A binder to this site on a stress-response A/B barrel domain-containing protein from Pseudomonadota faces a mixed chemical problem. The surface runs from a helix through a loop to a strand, and it sets charged groups right beside nonpolar side chains and exposed backbone. All structures and changes in binding described here come from computation, not experiment.

Target: MTGPVRHIVMWRVGGDTREARAAARLKVKRAFEGLRGRVRGLTHVEVGIDISDVDYACDVVLVSEFETQADLEAYATHPEHLRVRQELGDLRIARFQVDYVAEPAASPALEPDRASRGELFAGA

Starting binder: NLEEVVEGMSDDEIIAFLEAYLESLAKLYRYIQKTGDGGAASLRALNKIEKEYLAAYDLAEEVKRRKK

A model of the two together, with the target as the first chain:
Amino acid sequence: MTGPVRHIVMWRVGGDTREARAAARLKVKRAFEGLRGRVRGLTHVEVGIDISDVDYACDVVLVSEFETQADLEAYATHPEHLRVRQELGDLRIARFQVDYVAEPAASPALEPDRASRGELFAGA
Amino acid sequence: NLEEVVEGMSDDEIIAFLEAYLESLAKLYRYIQKTGDGGAASLRALNKIEKEYLAAYDLAEEVKRRKK
Repeated sequence: MTGPVRHIVMWRVGGDTREARAAARLKVKRAFEGLRGRVRGLTHVEVGIDISDVDYACDVVLVSEFETQADLEAYATHPEHLRVRQELGDLRIARFQVDYVAEPAASPALEPDRASRGELFAGA
Repeated sequence: NLEEVVEGMSDDEIIAFLEAYLESLAKLYRYIQKTGDGGAASLRALNKIEKEYLAAYDLAEEVKRRKK
């Protein structure tokens, strides 16, 4: 029933040029990944930068995990988190978000479904 | 600014005032989170509250340290 909570956030960033936008993407990545080890219950933090460049893509995705829902709720007003957000300022980030309870860790190797050829491995 | 607002208060009064203020800011922050659409205006509103929250938090922590 319970498990770690994953906090997944996608943003769009502003920028009048391709170079400004690329710099903004990297700034978001560095700022949030700098929270590693500084927030109670934050056990995983990674920011991915989009490589697709399709018109409907966001610029960056935060992939994070917290030990508990309470840790995630405390994160909202955590001073280190707020300092990161102030550093990023008005990058005009559109925000999209999913929070969910993580599934138990999947086995490192999954047996193929030998009885059915259309089935894919269960992933983590 | 917060330093002018708390001028003349004792350290205990300053801490009590700032902790009540932080609670009010957190409620406003959550309200904007619930009612916002994730767009630029909504995000700017959150950023303004965050700035005020940090200012109050930093001052409260400073006052707590000097009491020790």

The binder initially lays its third helix across the site. Every mutation is in the binder, and each mutant is compared with the parent, the best design so far.

## Mutant 1: positions 40 and 57

Binder A40 has no steady target contact, and Y57 rests on target P79. What follows from A to V at position 40 with Y to I at position 57?

Prediction: The modelled interface deteriorates sharply, and the parent stays. No reliable binding arrangement emerges. Both new side chains branch near the backbone, which may suit the helix poorly, but neither can be blamed alone.

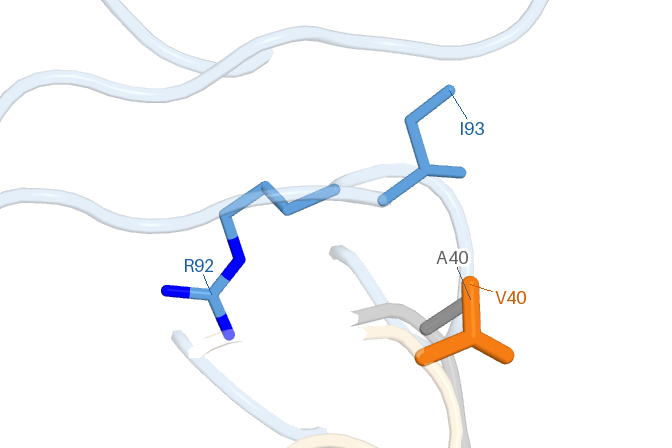
A to V at position 40 near target R92 and I93, with the old side chain gray, the new one orange and target residues blue. These views use one predicted model apiece and draw its polar contacts as dashes; the discussion ignores those that don't recur across predictions.

## Mutant 2: positions 40 and 54

Binder L54 nestles among target P79, L82, R83 and Q86, while A40 is free. How does A to S at position 40 fare with L to Q at position 54?

Prediction: The pair is predicted to destabilize the complex greatly and is dropped. The binder's placement becomes uncertain. A polar amide plausibly fits badly where leucine covered nonpolar surface.

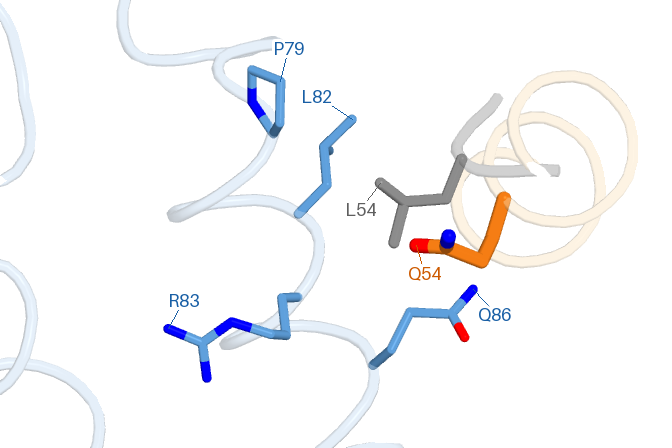
L to Q at position 54, with target P79, L82, R83 and Q86.

## Mutant 3: positions 39 and 50

Binder G39 grazes target I93. Binder E50 lies against target L82, forms a salt bridge with R85 and hydrogen-bonds to Q86. What about G to Q at position 39 and E to Q at position 50?

Prediction: Predicted affinity falls, so the parent remains. The model settles on no dependable pose. Losing either the charge or the loop glycine's flexibility could be responsible.

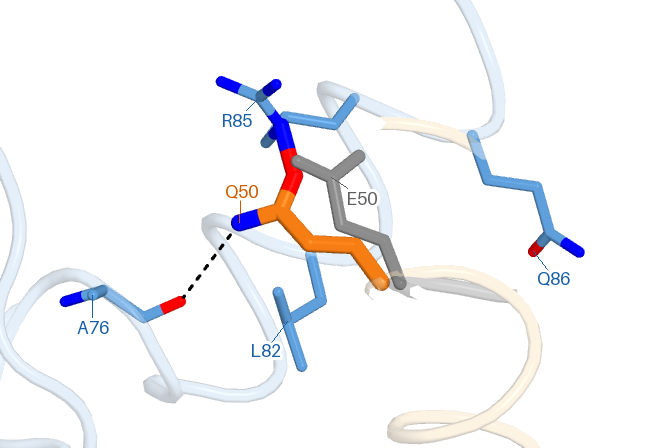
E to Q at position 50, with target A76, L82, R85 and Q86.

## Mutant 4: positions 43 and 46

Binder L43 covers target I93, A94 and R95, and L46 only brushes target R85. What does L to F at both positions do?

Prediction: The mutant is about level by the score and is not adopted. F43 shifts onto target R92 and I93, and F46 leans on R85. Binder Y29 gains packing while R30 and N47 lose hydrogen bonds to target backbone, so gains and losses may cancel.

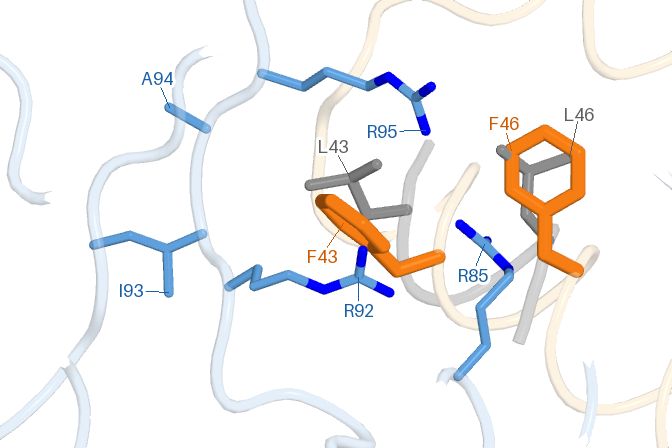
L to F at positions 43 and 46, with target R85, R92, I93, A94 and R95.

## Mutant 5: positions 40 and 41

Neither binder A40 nor A41 touches the target consistently. What happens with A to R at position 40 and A to E at position 41?

Prediction: The modelled interface improves, and this becomes the parent. R40 packs against target I93 and makes a backbone-to-backbone hydrogen bond with it, while E41 stays uninvolved. A firmer hold on the strand is a likely reason, though the mutations are not tested separately.

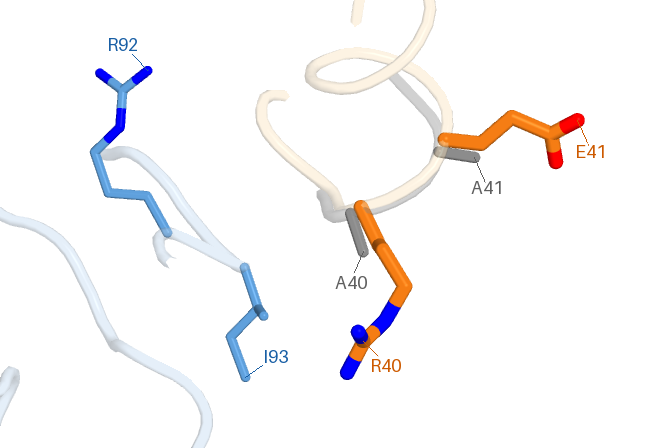
A to R at position 40 and A to E at position 41, with target R92 and I93.

## Mutant 6: positions 30 and 50

Binder R30 now just skims target T77, and E50 engages target L82, R85 and Q86. What is the effect of R to H at position 30 with E to Q at position 50?

Prediction: Predicted affinity falls steeply, and the parent is kept. H30 finds no stable contact. Q50 still touches target L82 and R85, but the salt bridge and the hydrogen bond to Q86 disappear. Both mutants containing Q50 lose ground, suggesting that the charge matters.

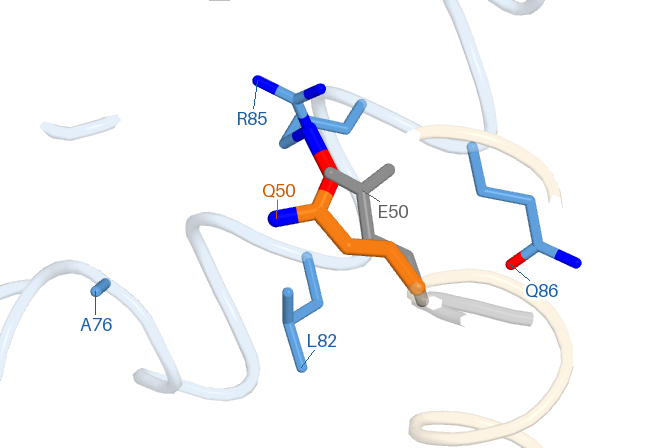
E to Q at position 50, with target A76, L82, R85 and Q86.

## Mutant 7: positions 29 and 44

In this parent, binder Y29 hydrogen-bonds to target R85, and R44 forms a salt bridge with target D90. How do Y to F at position 29 and R to K at position 44 compare?

Prediction: The mutant is inferior by the score and is set aside. F29, lacking the hydroxyl, only grazes target A76. K44 touches target D90 without a salt bridge, perhaps because lysine has less reach. Either loss could contribute.

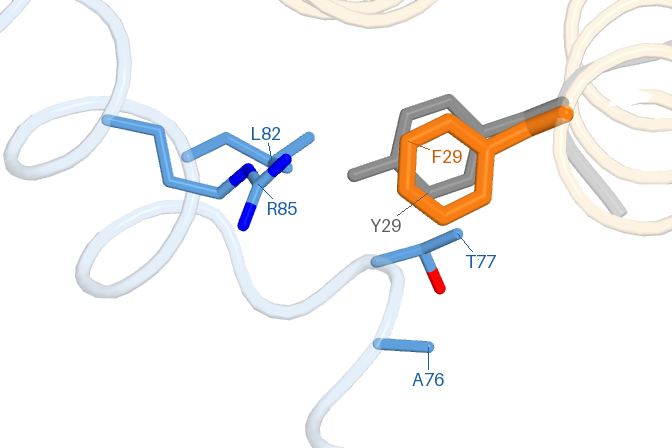
Y to F at position 29, with target A76, T77, L82 and R85.

## Mutant 8: position 58

Binder D58 forms a salt bridge with target R83. What comes of D to E at position 58?

Prediction: This mutation is predicted to destabilize the complex, so D58 stays. The salt bridge survives, leaving the contacts unable to explain the result. The longer side chain may cost more to hold still.

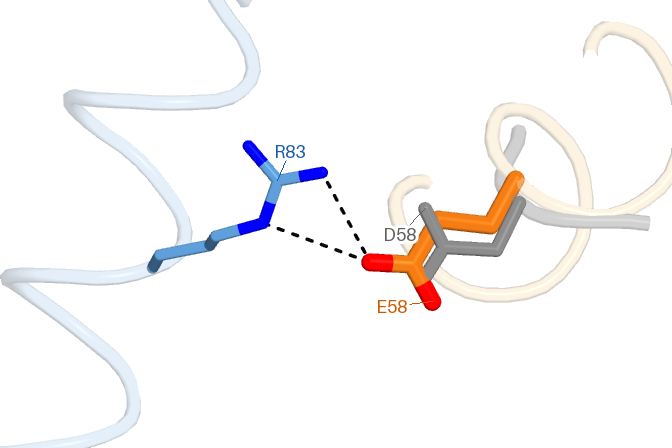
D to E at position 58, with target R83.

## Mutant 9: positions 32 and 47

Binder I32 makes no lasting target contact, while N47 has hydrogen bonds with target Q86 and G89. What results from I to V at position 32 with N to L at position 47?

Prediction: Predicted affinity rises, giving a new parent. L47 packs against target R85, Q86 and G89 and keeps the backbone hydrogen bond to Q86. The added packing may outweigh the hydrogen bonds lost, including that of binder Y29 to target R85. V32 stays off the target, but could act through the binder's fold.

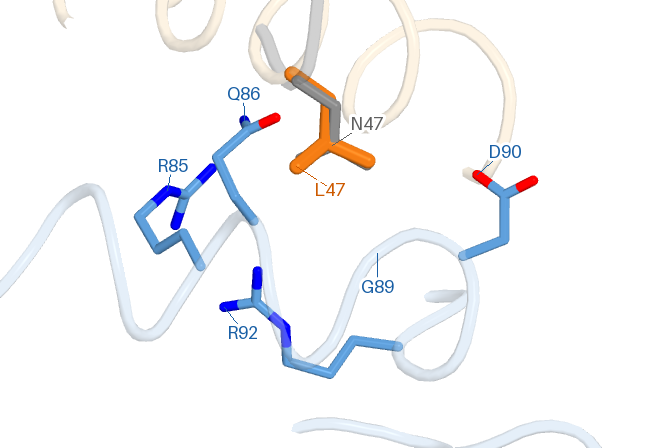
N to L at position 47, with target R85, Q86, G89, D90 and R92.

## Mutant 10: positions 38 and 43

Binder G38 pairs its backbone with that of target R95, and L43 covers target I93 to R95. What follows G to L at position 38 with L to Y at position 43?

Prediction: The modelled interface deteriorates severely, and the parent stands. L38 disengages, and Y43 turns to hydrogen-bond with the backbone of target G89. Binder R40 leaves target I93 for a salt bridge with D90. These new contacts apparently cannot replace the grip on the strand.

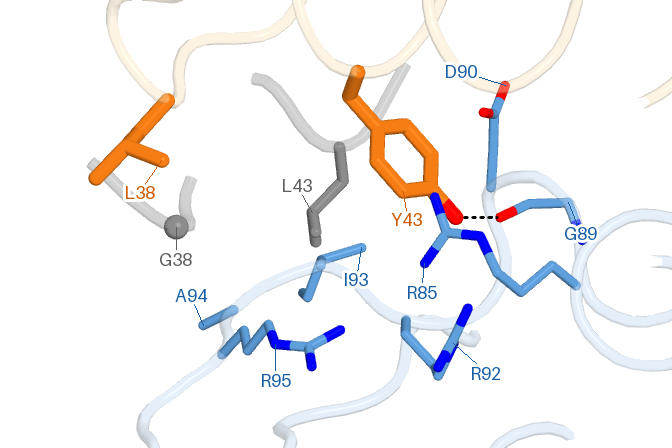
L to Y at position 43 and G to L at position 38, with target G89, D90, I93 and R95 among the residues drawn.

## Mutant 11: positions 38 and 57

Binder G38 bonds to the backbone of target R95, and Y57 sits on target P79. How does G to Q at position 38 fare with Y to W at position 57?

Prediction: By the score it is inferior, and the parent continues. Q38 keeps the hydrogen bond and adds packing on target R95, and W57 still meets P79. The contacts offer no explanation, though the loop may prefer backbone angles that glycine adopts easily.

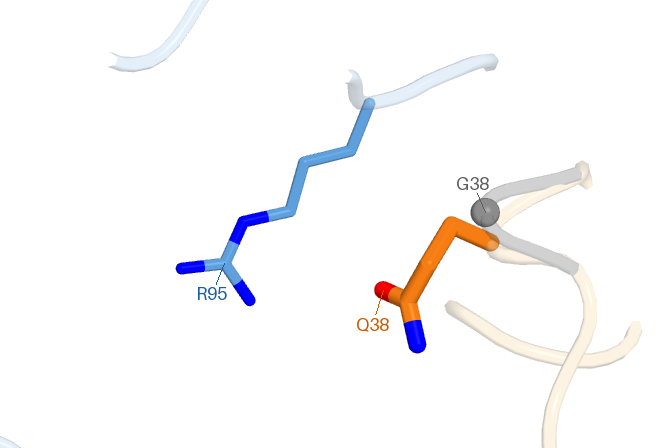
G to Q at position 38, with target R95.

## Mutant 12: positions 47 and 54

Binder L47 lies against target R85, Q86 and G89, and L54 against target P79, L82 and R83. What do L to Y at position 47 and L to F at position 54 bring?

Prediction: Together they are predicted to destabilize the complex heavily, and both are discarded. No trustworthy pose is found. One or both rings may be too bulky to let the helices meet.

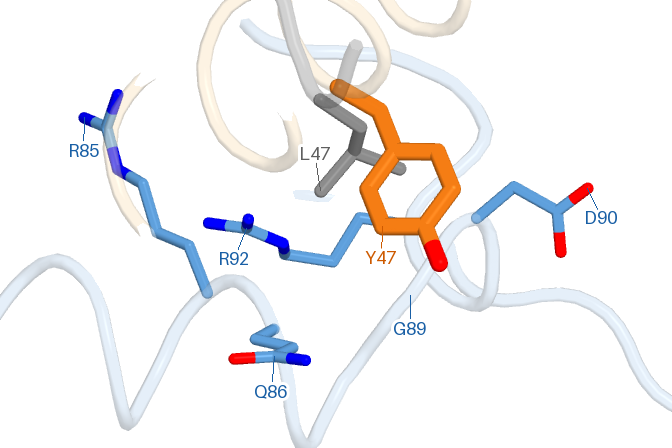
L to Y at position 47, with target R85, Q86, G89, D90 and R92.

## Mutant 13: positions 43 and 44

Binder L43 rests on the target strand, and R44 pairs with target D90. What about L to Y at position 43 with R to Y at position 44?

Prediction: Predicted affinity falls a long way, leaving the parent in place. Y43 again moves to target G89, and Y44 touches D90 without a salt bridge. Binder G38 and R40 lose their hydrogen bonds to the strand. Since phenylalanine was tolerated at position 43 in mutant 4, tyrosine's hydroxyl may be what draws the ring away.

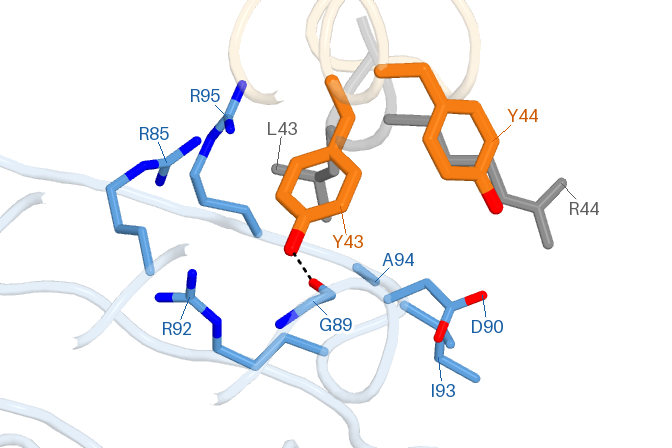
L to Y at position 43 and R to Y at position 44, with target G89, D90, I93 and R95 among the residues drawn.

## Mutant 14: position 46

Binder L46 makes only glancing contact with target R85. What does L to E at position 46 do?

Prediction: The mutation is predicted to stabilize the complex and is carried forward. E46 forms salt bridges with target R85 and R95, and binder Y29 gains packing on target T77. This lone change earns the credit, probably because a carboxylate complements the arginines as leucine cannot.

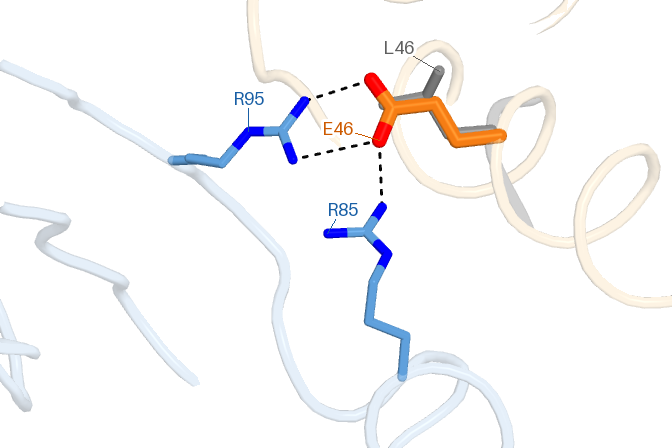
L to E at position 46, with target R85 and R95.

## Mutant 15: positions 47 and 57

Binder L47 contacts target Q86 and G89, and Y57 lies on target P79. What comes of L to I at position 47 with Y to F at position 57?

Prediction: The modelled interface deteriorates, and the parent is retained. I47 keeps the backbone hydrogen bond to target Q86 but no longer packs against it, while F57 still meets P79. Isoleucine's shape may fit less well, though the missing hydroxyl could also matter.

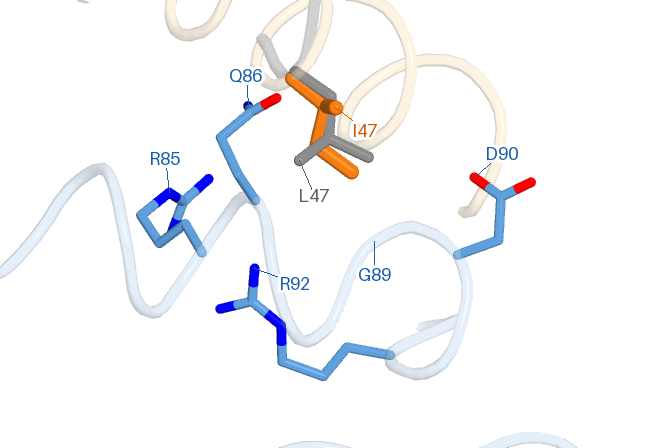
L to I at position 47, with target R85, Q86, G89, D90 and R92.

## Mutant 16: positions 26 and 51

Binder A26 and K51 lightly touch target T77 and Q86, respectively. What happens with A to G at position 26 and K to V at position 51?

Prediction: This mutant is inferior by the score and is not kept. Both light contacts persist, but binder L47 and E50 lose their hydrogen bonds to target Q86. Glycine and valine favor helices less than the residues they replace, which may disturb those neighbors.

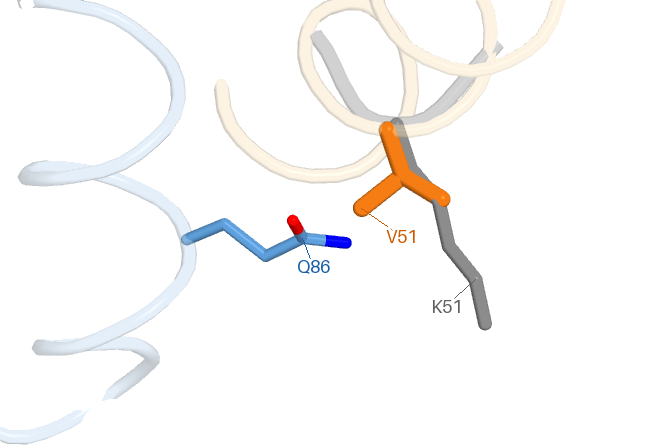
K to V at position 51, with target Q86.

## What this target wants

The best design is mutant 14, which carries V32, R40, E41, E46 and L47. It is far superior to the start by the score, and its interface is modelled with confidence.

Final binder: NLEEVVEGMSDDEIIAFLEAYLESLAKLYRYVQKTGDGGRESLRAELKIEKEYLAAYDLAEEVKRRKK

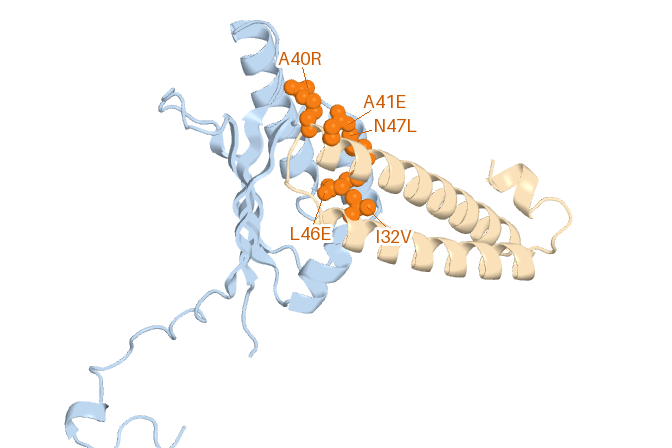
The final complex, with the target pale blue, the binder pale orange and side chains that differ from the start as orange spheres.

The predictions favor charges matched to the target's: binder E46 between target R85 and R95, E50 at R85, the short D58 at R83, and R44 at D90. They favor leucine at binder positions 43, 47 and 54, covering the strand, the end of the helix and the patch around target P79 and L82. Binder Y29, Y53 and Y57 add aromatic packing along the target helix, while G38 and R40 hold the strand through backbone hydrogen bonds.

The predictions argue against tyrosine at binder position 43, neutralizing position 50, lengthening position 58, replacing G38, and putting large rings at 47 and 54 or a polar group at 54. Apart from position 58, these warnings rest on paired mutations and are correspondingly less certain.